Designing a minibinder against an IrrE N-terminal-like domain

The site on this IrrE N-terminal-like domain-containing protein from Alicyclobacillaceae poses a problem of mixed chemistry. Its strands display aliphatic and aromatic side chains, while the surrounding helices and loops carry several arginines. A binder has to cover the nonpolar surface while accommodating the charges and exposed backbone beside it. All structures and binding effects here are computed, and none comes from experimental measurement.

Target sequence: MSVHMPEEIHGAVQQLVDTFETNDPFRLSRLLHLHLLPGRTPAGIWGILMRYDNESFFGYDISISADKQRIYIAHEIGHLVLHGDHAPLFLELDEPRPSALEAEAQAFATDLLQEPERSLLQLNENWVLGHLGP

The starting binder, which is the first lead, has three helices and a long loop between the second and third: NEELLKFFGVEPIEDRKELRREIRKAVKELKAFAKALGDPEEPVKEVPDEISAARWKTIYNLAGLLVILAQ

Co-folded model of the target and the binder:
Amino acid sequence: MSVHMPEEIHGAVQQLVDTFETNDPFRLSRLLHLHLLPGRTPAGIWGILMRYDNESFFGYDISISADKQRIYIAHEIGHLVLHGDHAPLFLELDEPRPSALEAEAQAFATDLLQEPERSLLQLNENWVLGHLGP
Amino acid sequence: NEELLKFFGVEPIEDRKELRREIRKAVKELKAFAKALGDPEEPVKEVPDEISAARWKTIYNLAGLLVILAQ
């Protein structure tokens, strides 16, 4: 699977922010050619990231807070930056399962937004457990 | 995966050339949706239900095709 060390994830975040001079997920999505498609997701998921060739699309749920929308998009930017060669589709479940790829995207999002650990824990208890690995 | 294809409402396609053709069509449709109004610059509070439904139908179509591609 993926094998990014925490310092490699931090380095990727810093390089992204240095290159584009912003940590705003909405601005970064445009700069990375990630098309955002807000709406109301079906039950059980909060988003779908889809990639084919040079096109990226993220459909996501808007029924939650503004801060969570930022975290959602930052998480998917993590997939684009760290996992671009892994899969054409990431299905983001409301109840996540343990996954190294999801844990790395979560770490990326936290670092990008400079959120305290408390904000990470507020997302979901199962999300924190999935972040800690298998 | 039959359950994922049923979830997305997409029929199997065995011909890989036809599959890629359908994927390009779905990508083109989603690009048109994204281009028409541009991407959000801030968190979104509301999307009309009919607009959301139309976007999610196209999203599901592409997602299902990508599931087939990954097999």

Step 1. Binder Leu62 to Pro, together with Val67 to Ile, is inferior by the score, so the starting design remains the current lead. Both positions lie in helix 3. Proline still touches target Met50, and isoleucine rests against target Leu89, which valine only grazed. Proline lacks the amide hydrogen that a helix needs, making it the likelier cause, although the replacements are not tested separately.

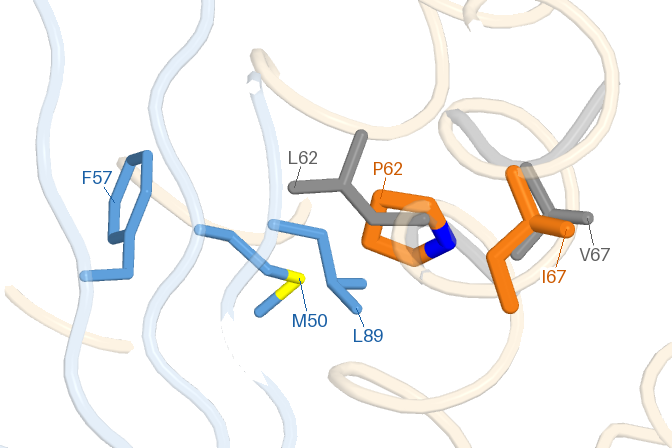
Leu62 to Pro and Val67 to Ile near target Met50, Phe57 and Leu89, with old side chains gray, new ones orange and target residues blue. These views use one predicted model apiece and draw its polar contacts as dashes; the text counts only contacts that most of the models share.

Step 2. Binder Glu41 to Met and Leu62 to Phe give a predicted gain, and both enter the current lead. In the loop, glutamate lay against target Arg30; methionine reaches Arg27 too, plausibly settling along the arginines' hydrocarbon stems. In helix 3, phenylalanine keeps leucine's contact with target Met50 and adds Tyr52 and Phe57, an aromatic setting suited to a ring. Either replacement, or both, could be responsible.

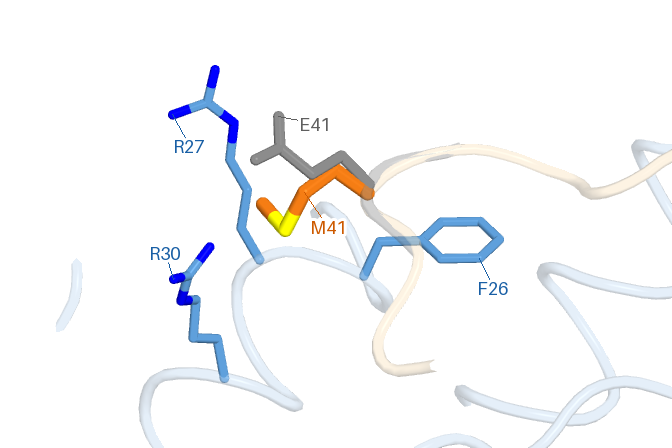
Glu41 to Met beside target Phe26, Arg27 and Arg30.

Step 3. With binder Arg55 to Met in helix 3, predicted binding is stronger, and the replacement is carried forward. Arginine touched target Leu37 and hydrogen-bonded to the backbone of Pro38. Methionine keeps only the nonpolar contact, while neighboring binder Trp56 regains contact with target Arg40. Removing a charge from beside a leucine apparently outweighs losing the hydrogen bond.

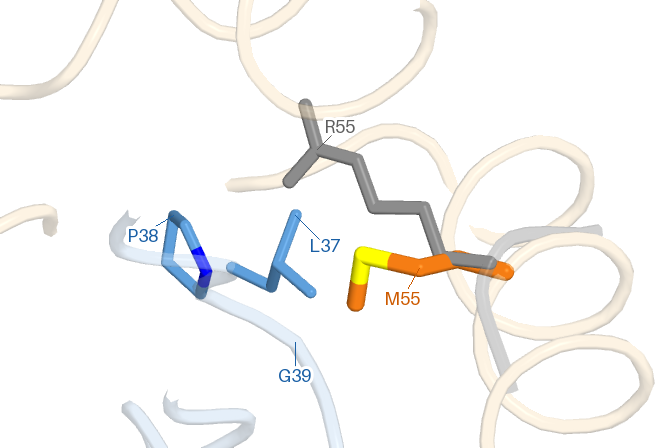
Arg55 to Met beside target Leu37, Pro38 and Gly39.

Step 4. Binder Asp39 to Ser with Tyr60 to His is predicted to be damaging, and neither is kept. The loop aspartate met target Arg30, and the helix 3 tyrosine covered target Pro42 and Ile48. Neither new side chain holds a steady contact. Both are smaller and may simply fall short of the surface, but their individual costs are unresolved.

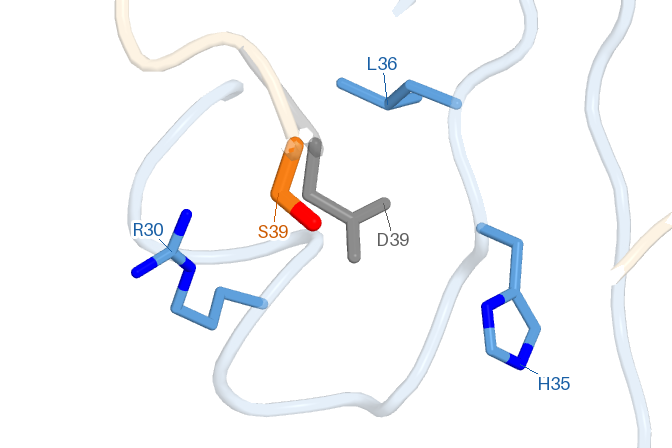
Asp39 to Ser near target Arg30, His35 and Leu36.

Step 5. For binder Met55 to Lys, predicted binding is reduced, so methionine stays. Lysine preserves the contact with target Leu37 and adds hydrogen bonds to the backbone of Leu37 and Pro38. Like arginine, it finds polar partners yet trails methionine, suggesting that these bonds do not repay the cost of drawing a positive charge out of water.

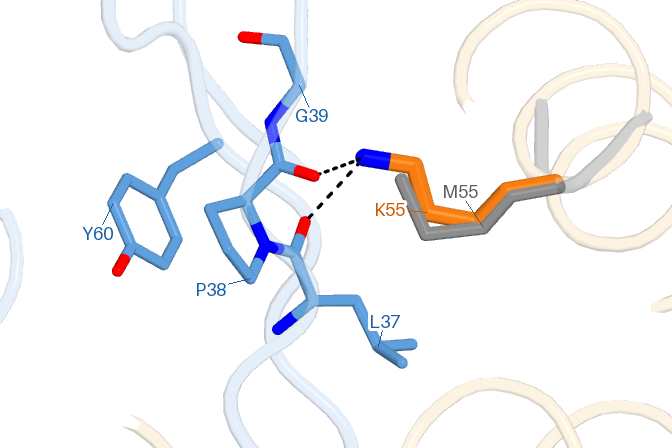
Met55 to Lys beside target Leu37, Pro38, Gly39 and Tyr60.

Step 6. Binder Phe33 to Tyr, in helix 2, leaves predicted binding essentially unchanged and is not adopted. Either ring only brushes target Leu37, so the added hydroxyl probably has little to act on.

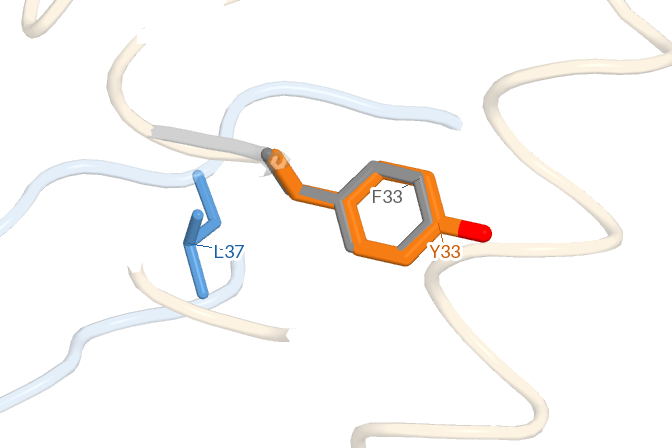
Phe33 to Tyr near target Leu37.

Step 7. Binder Val27 to His and Ser52 to Asp are predicted to be tolerated, with no advantage that would displace the current lead. In helix 2, histidine keeps valine's contact with target Phe57, reaches Tyr52 and hydrogen-bonds to Glu55. In helix 3, aspartate preserves serine's hydrogen bond to the target Arg40 backbone, forms a salt bridge with that residue and touches Gly39. Contacts lost elsewhere, including binder Phe62 with target Phe57, may offset these additions.

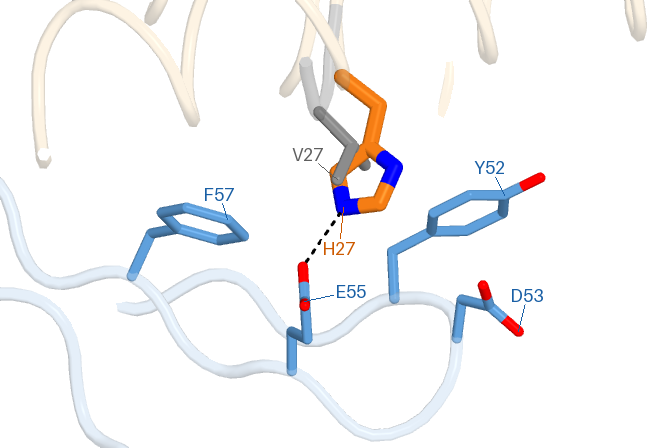
Val27 to His beside target Tyr52, Asp53, Glu55 and Phe57.

Step 8. Binder Phe33 to Leu with Pro43 to Arg brings a predicted loss, and the pair is dropped. Leucine, like phenylalanine, hardly reaches target Leu37. The loop proline, however, nestled among target Phe26, Ala66, Gln69 and Arg70, and arginine has no lasting contact there. Binder Pro40 and Met41 also lose contacts. This points to the loss of the compact, rigid proline, though the pairing prevents a firm assignment.

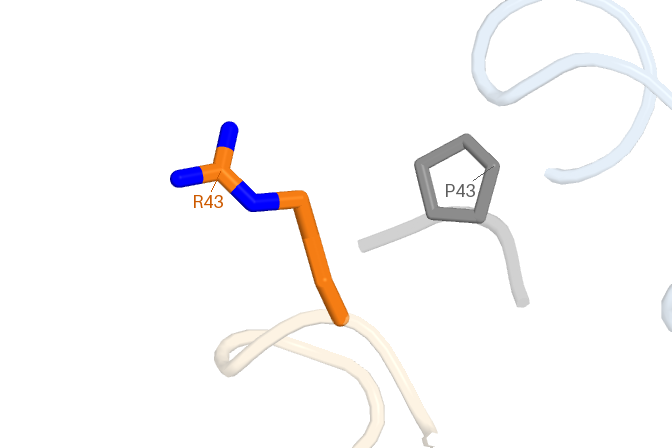
Pro43 to Arg, with the old binder laid onto the new pose and no target residue close enough to draw.

Step 9. Predicted binding is about the same with binder Val27 to Leu, and valine is retained. Leucine extends beyond target Phe57 to Tyr52 and Glu55, but binder Phe62 loses its contact with Phe57. The same loss accompanied histidine, so a larger residue here may just redistribute the packing.

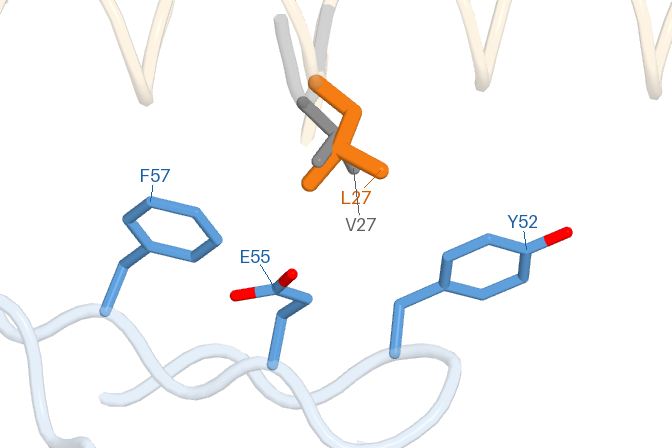
Val27 to Leu beside target Tyr52, Glu55 and Phe57.

Step 10. Binder Val44 to His with Ala63 to Ile is far inferior by the score, and the current lead stands. The loop valine sat against target Pro38 and Ile62, its backbone hydrogen-bonded to Gln69. Histidine keeps the packing and adds target Leu36 and a hydrogen bond to Tyr60, but loses the Gln69 bond. In helix 3, isoleucine presses on target Ile48, Met50 and Leu89, where alanine made only glancing contact. Binder Phe7 and Phe8 lose hold of target Leu91 and Leu89, suggesting that extra bulk at one or both positions unseats the binder.

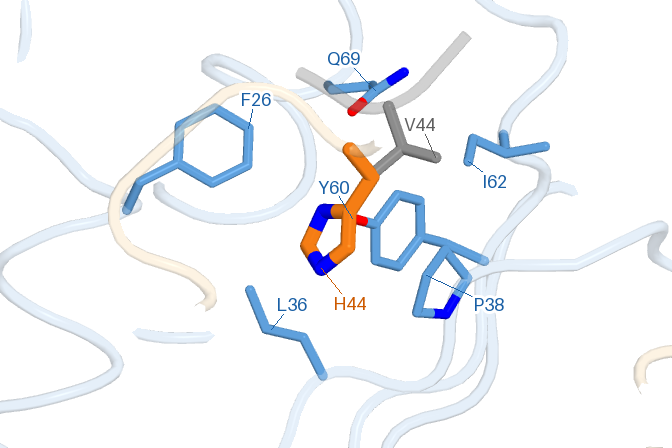
Val44 to His among target Phe26, Leu36, Pro38, Tyr60, Ile62 and Gln69.

Step 11. Binder Asp39 to Asn is neutral by the score and is not taken up. Aspartate's contact with target Arg30 gives way to faint contacts with Arg30, His35 and Leu36. The negative charge therefore seems dispensable. This shifts suspicion in step 4 toward binder Tyr60 to His, although asparagine and serine need not behave alike.

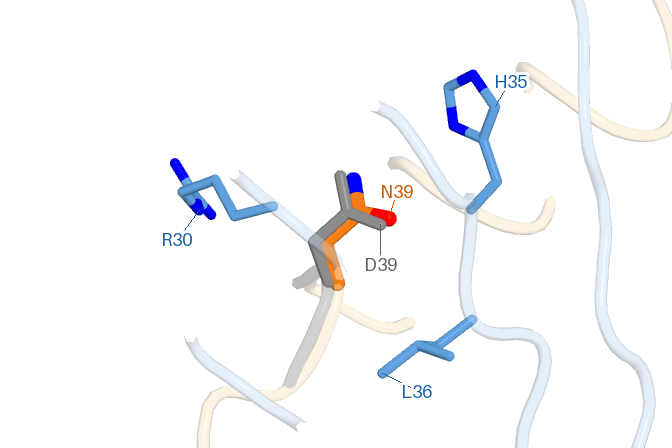
Asp39 to Asn near target Arg30, His35 and Leu36.

Step 12. Binder Lys31 to Arg, in helix 2, produces neither a predicted gain nor a loss, so lysine stays. Both form a salt bridge with target Glu55 and lie against Phe57. A long stem ending in a positive charge appears to serve in either form.

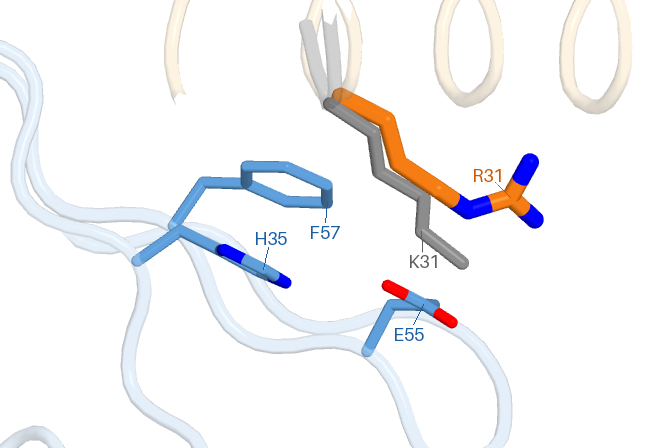
Lys31 to Arg beside target His35, Glu55 and Phe57.

Step 13. Binder Leu37 to Tyr, also in helix 2, is predicted to be tolerated without improving on the current lead. Tyrosine only skims target Pro38, which leucine contacted more fully. Meanwhile, binder Asp39 gains contact with target His35 and a backbone hydrogen bond to Leu36, which may compensate.

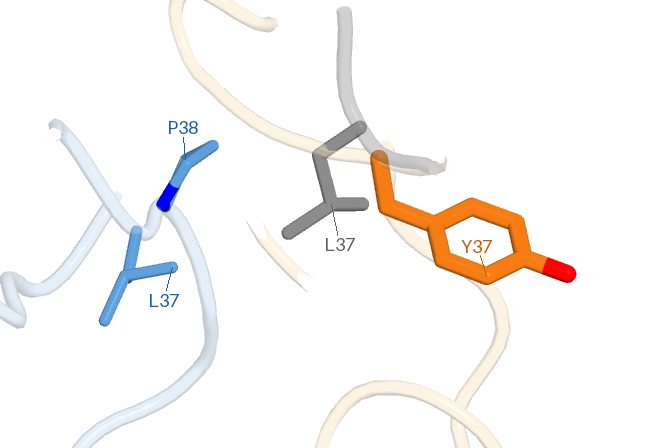
Leu37 to Tyr near target Leu37 and Pro38.

Step 14. With binder Leu69 to Phe, near the end of helix 3, predicted binding holds level and leucine is kept. Each side chain rests on target Tyr52. The ring finds no further partner, so ordinary nonpolar contact seems sufficient.

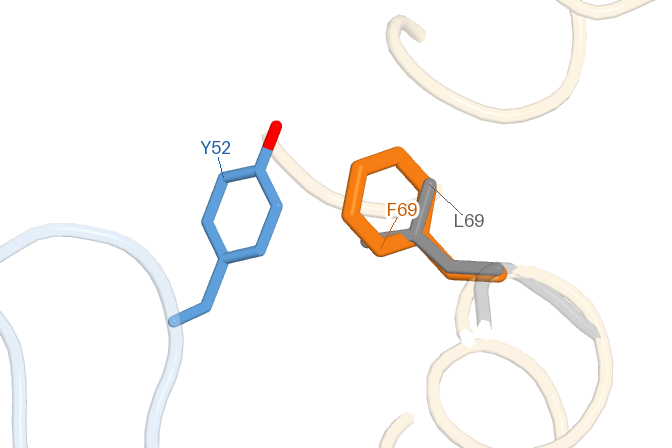
Leu69 to Phe beside target Tyr52.

Step 15. Binder Leu30 to Tyr, in helix 2, makes predicted binding much weaker and is discarded. Leucine lay against target Phe57. Tyrosine also reaches His35 and Leu37 and hydrogen-bonds to the backbone of His35 and Phe58. However, binder Lys31 loses packing against target Glu55, binder Ala34 against target His35, and binder Leu66 against target Pro88. The longer, polar side chain probably wedges into the strands at its neighbors' expense.

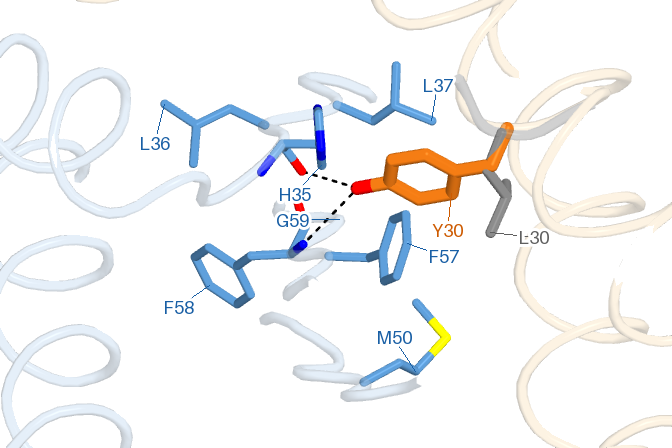
Leu30 to Tyr among target His35, Leu37, Met50, Phe57 and Phe58.

Step 16. Binder Phe7 to Tyr, in helix 1, leaves predicted binding effectively unchanged, and phenylalanine remains. Its contact with target Leu91 becomes a light touch on Ile45 and Leu91, suggesting that precise packing matters little here.

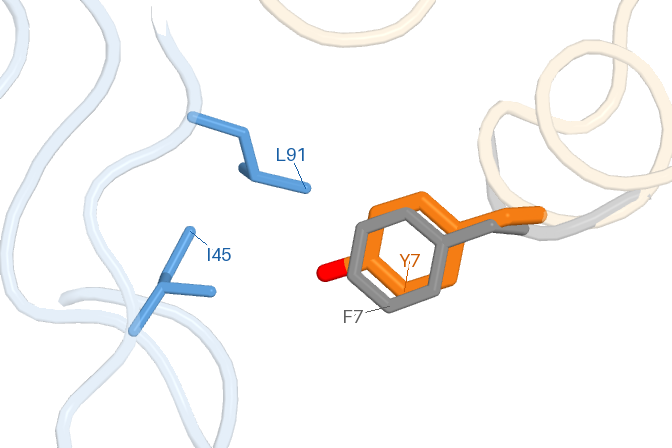
Phe7 to Tyr near target Ile45 and Leu91.

The best design is the lead from step 3, carrying Glu41 to Met, Arg55 to Met and Leu62 to Phe. It is far superior to the start by the score, and its interface is predicted with confidence.

Final sequence: NEELLKFFGVEPIEDRKELRREIRKAVKELKAFAKALGDPMEPVKEVPDEISAAMWKTIYNFAGLLVILAQ

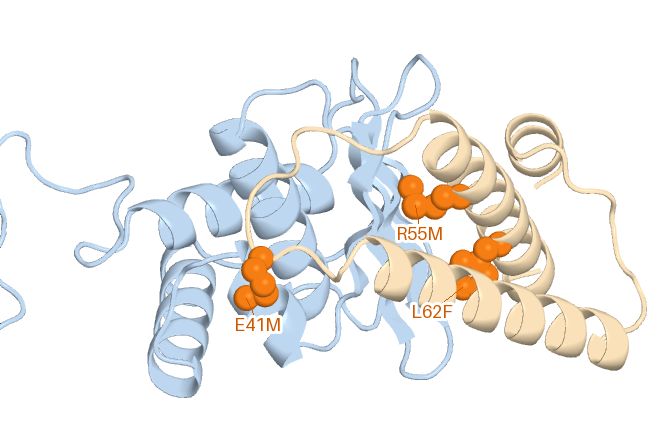
The final complex, with the target pale blue, the binder pale orange and side chains that differ from the start as orange spheres.

The predictions favor closely fitted nonpolar coverage of this target. In binder helix 3, that means uncharged Met55 against target Leu37, Trp56 and Tyr60 over target Pro42 and Ile48, and Ile59, Phe62 and Leu66 around target Met50. In the binder loop, Pro40, Met41 and Pro43 cover the region around target Phe26, while Val44 meets target Pro38 and Ile62 and bonds through its backbone to Gln69. In binder helix 2, Leu30 suits target Phe57, and either lysine or arginine at position 31 pairs with target Glu55. Binder positions 7, 27, 33, 37, 39 and 69 accept some variation without predicted benefit.

The clearest things to avoid are a positive charge at binder position 55 and tyrosine at 30. Paired replacements also caution against proline at 62, histidine at 60, arginine at 43 and added bulk at 44 or 63. At this site, extra contacts or hydrogen bonds alone are a poor guide to a predicted gain.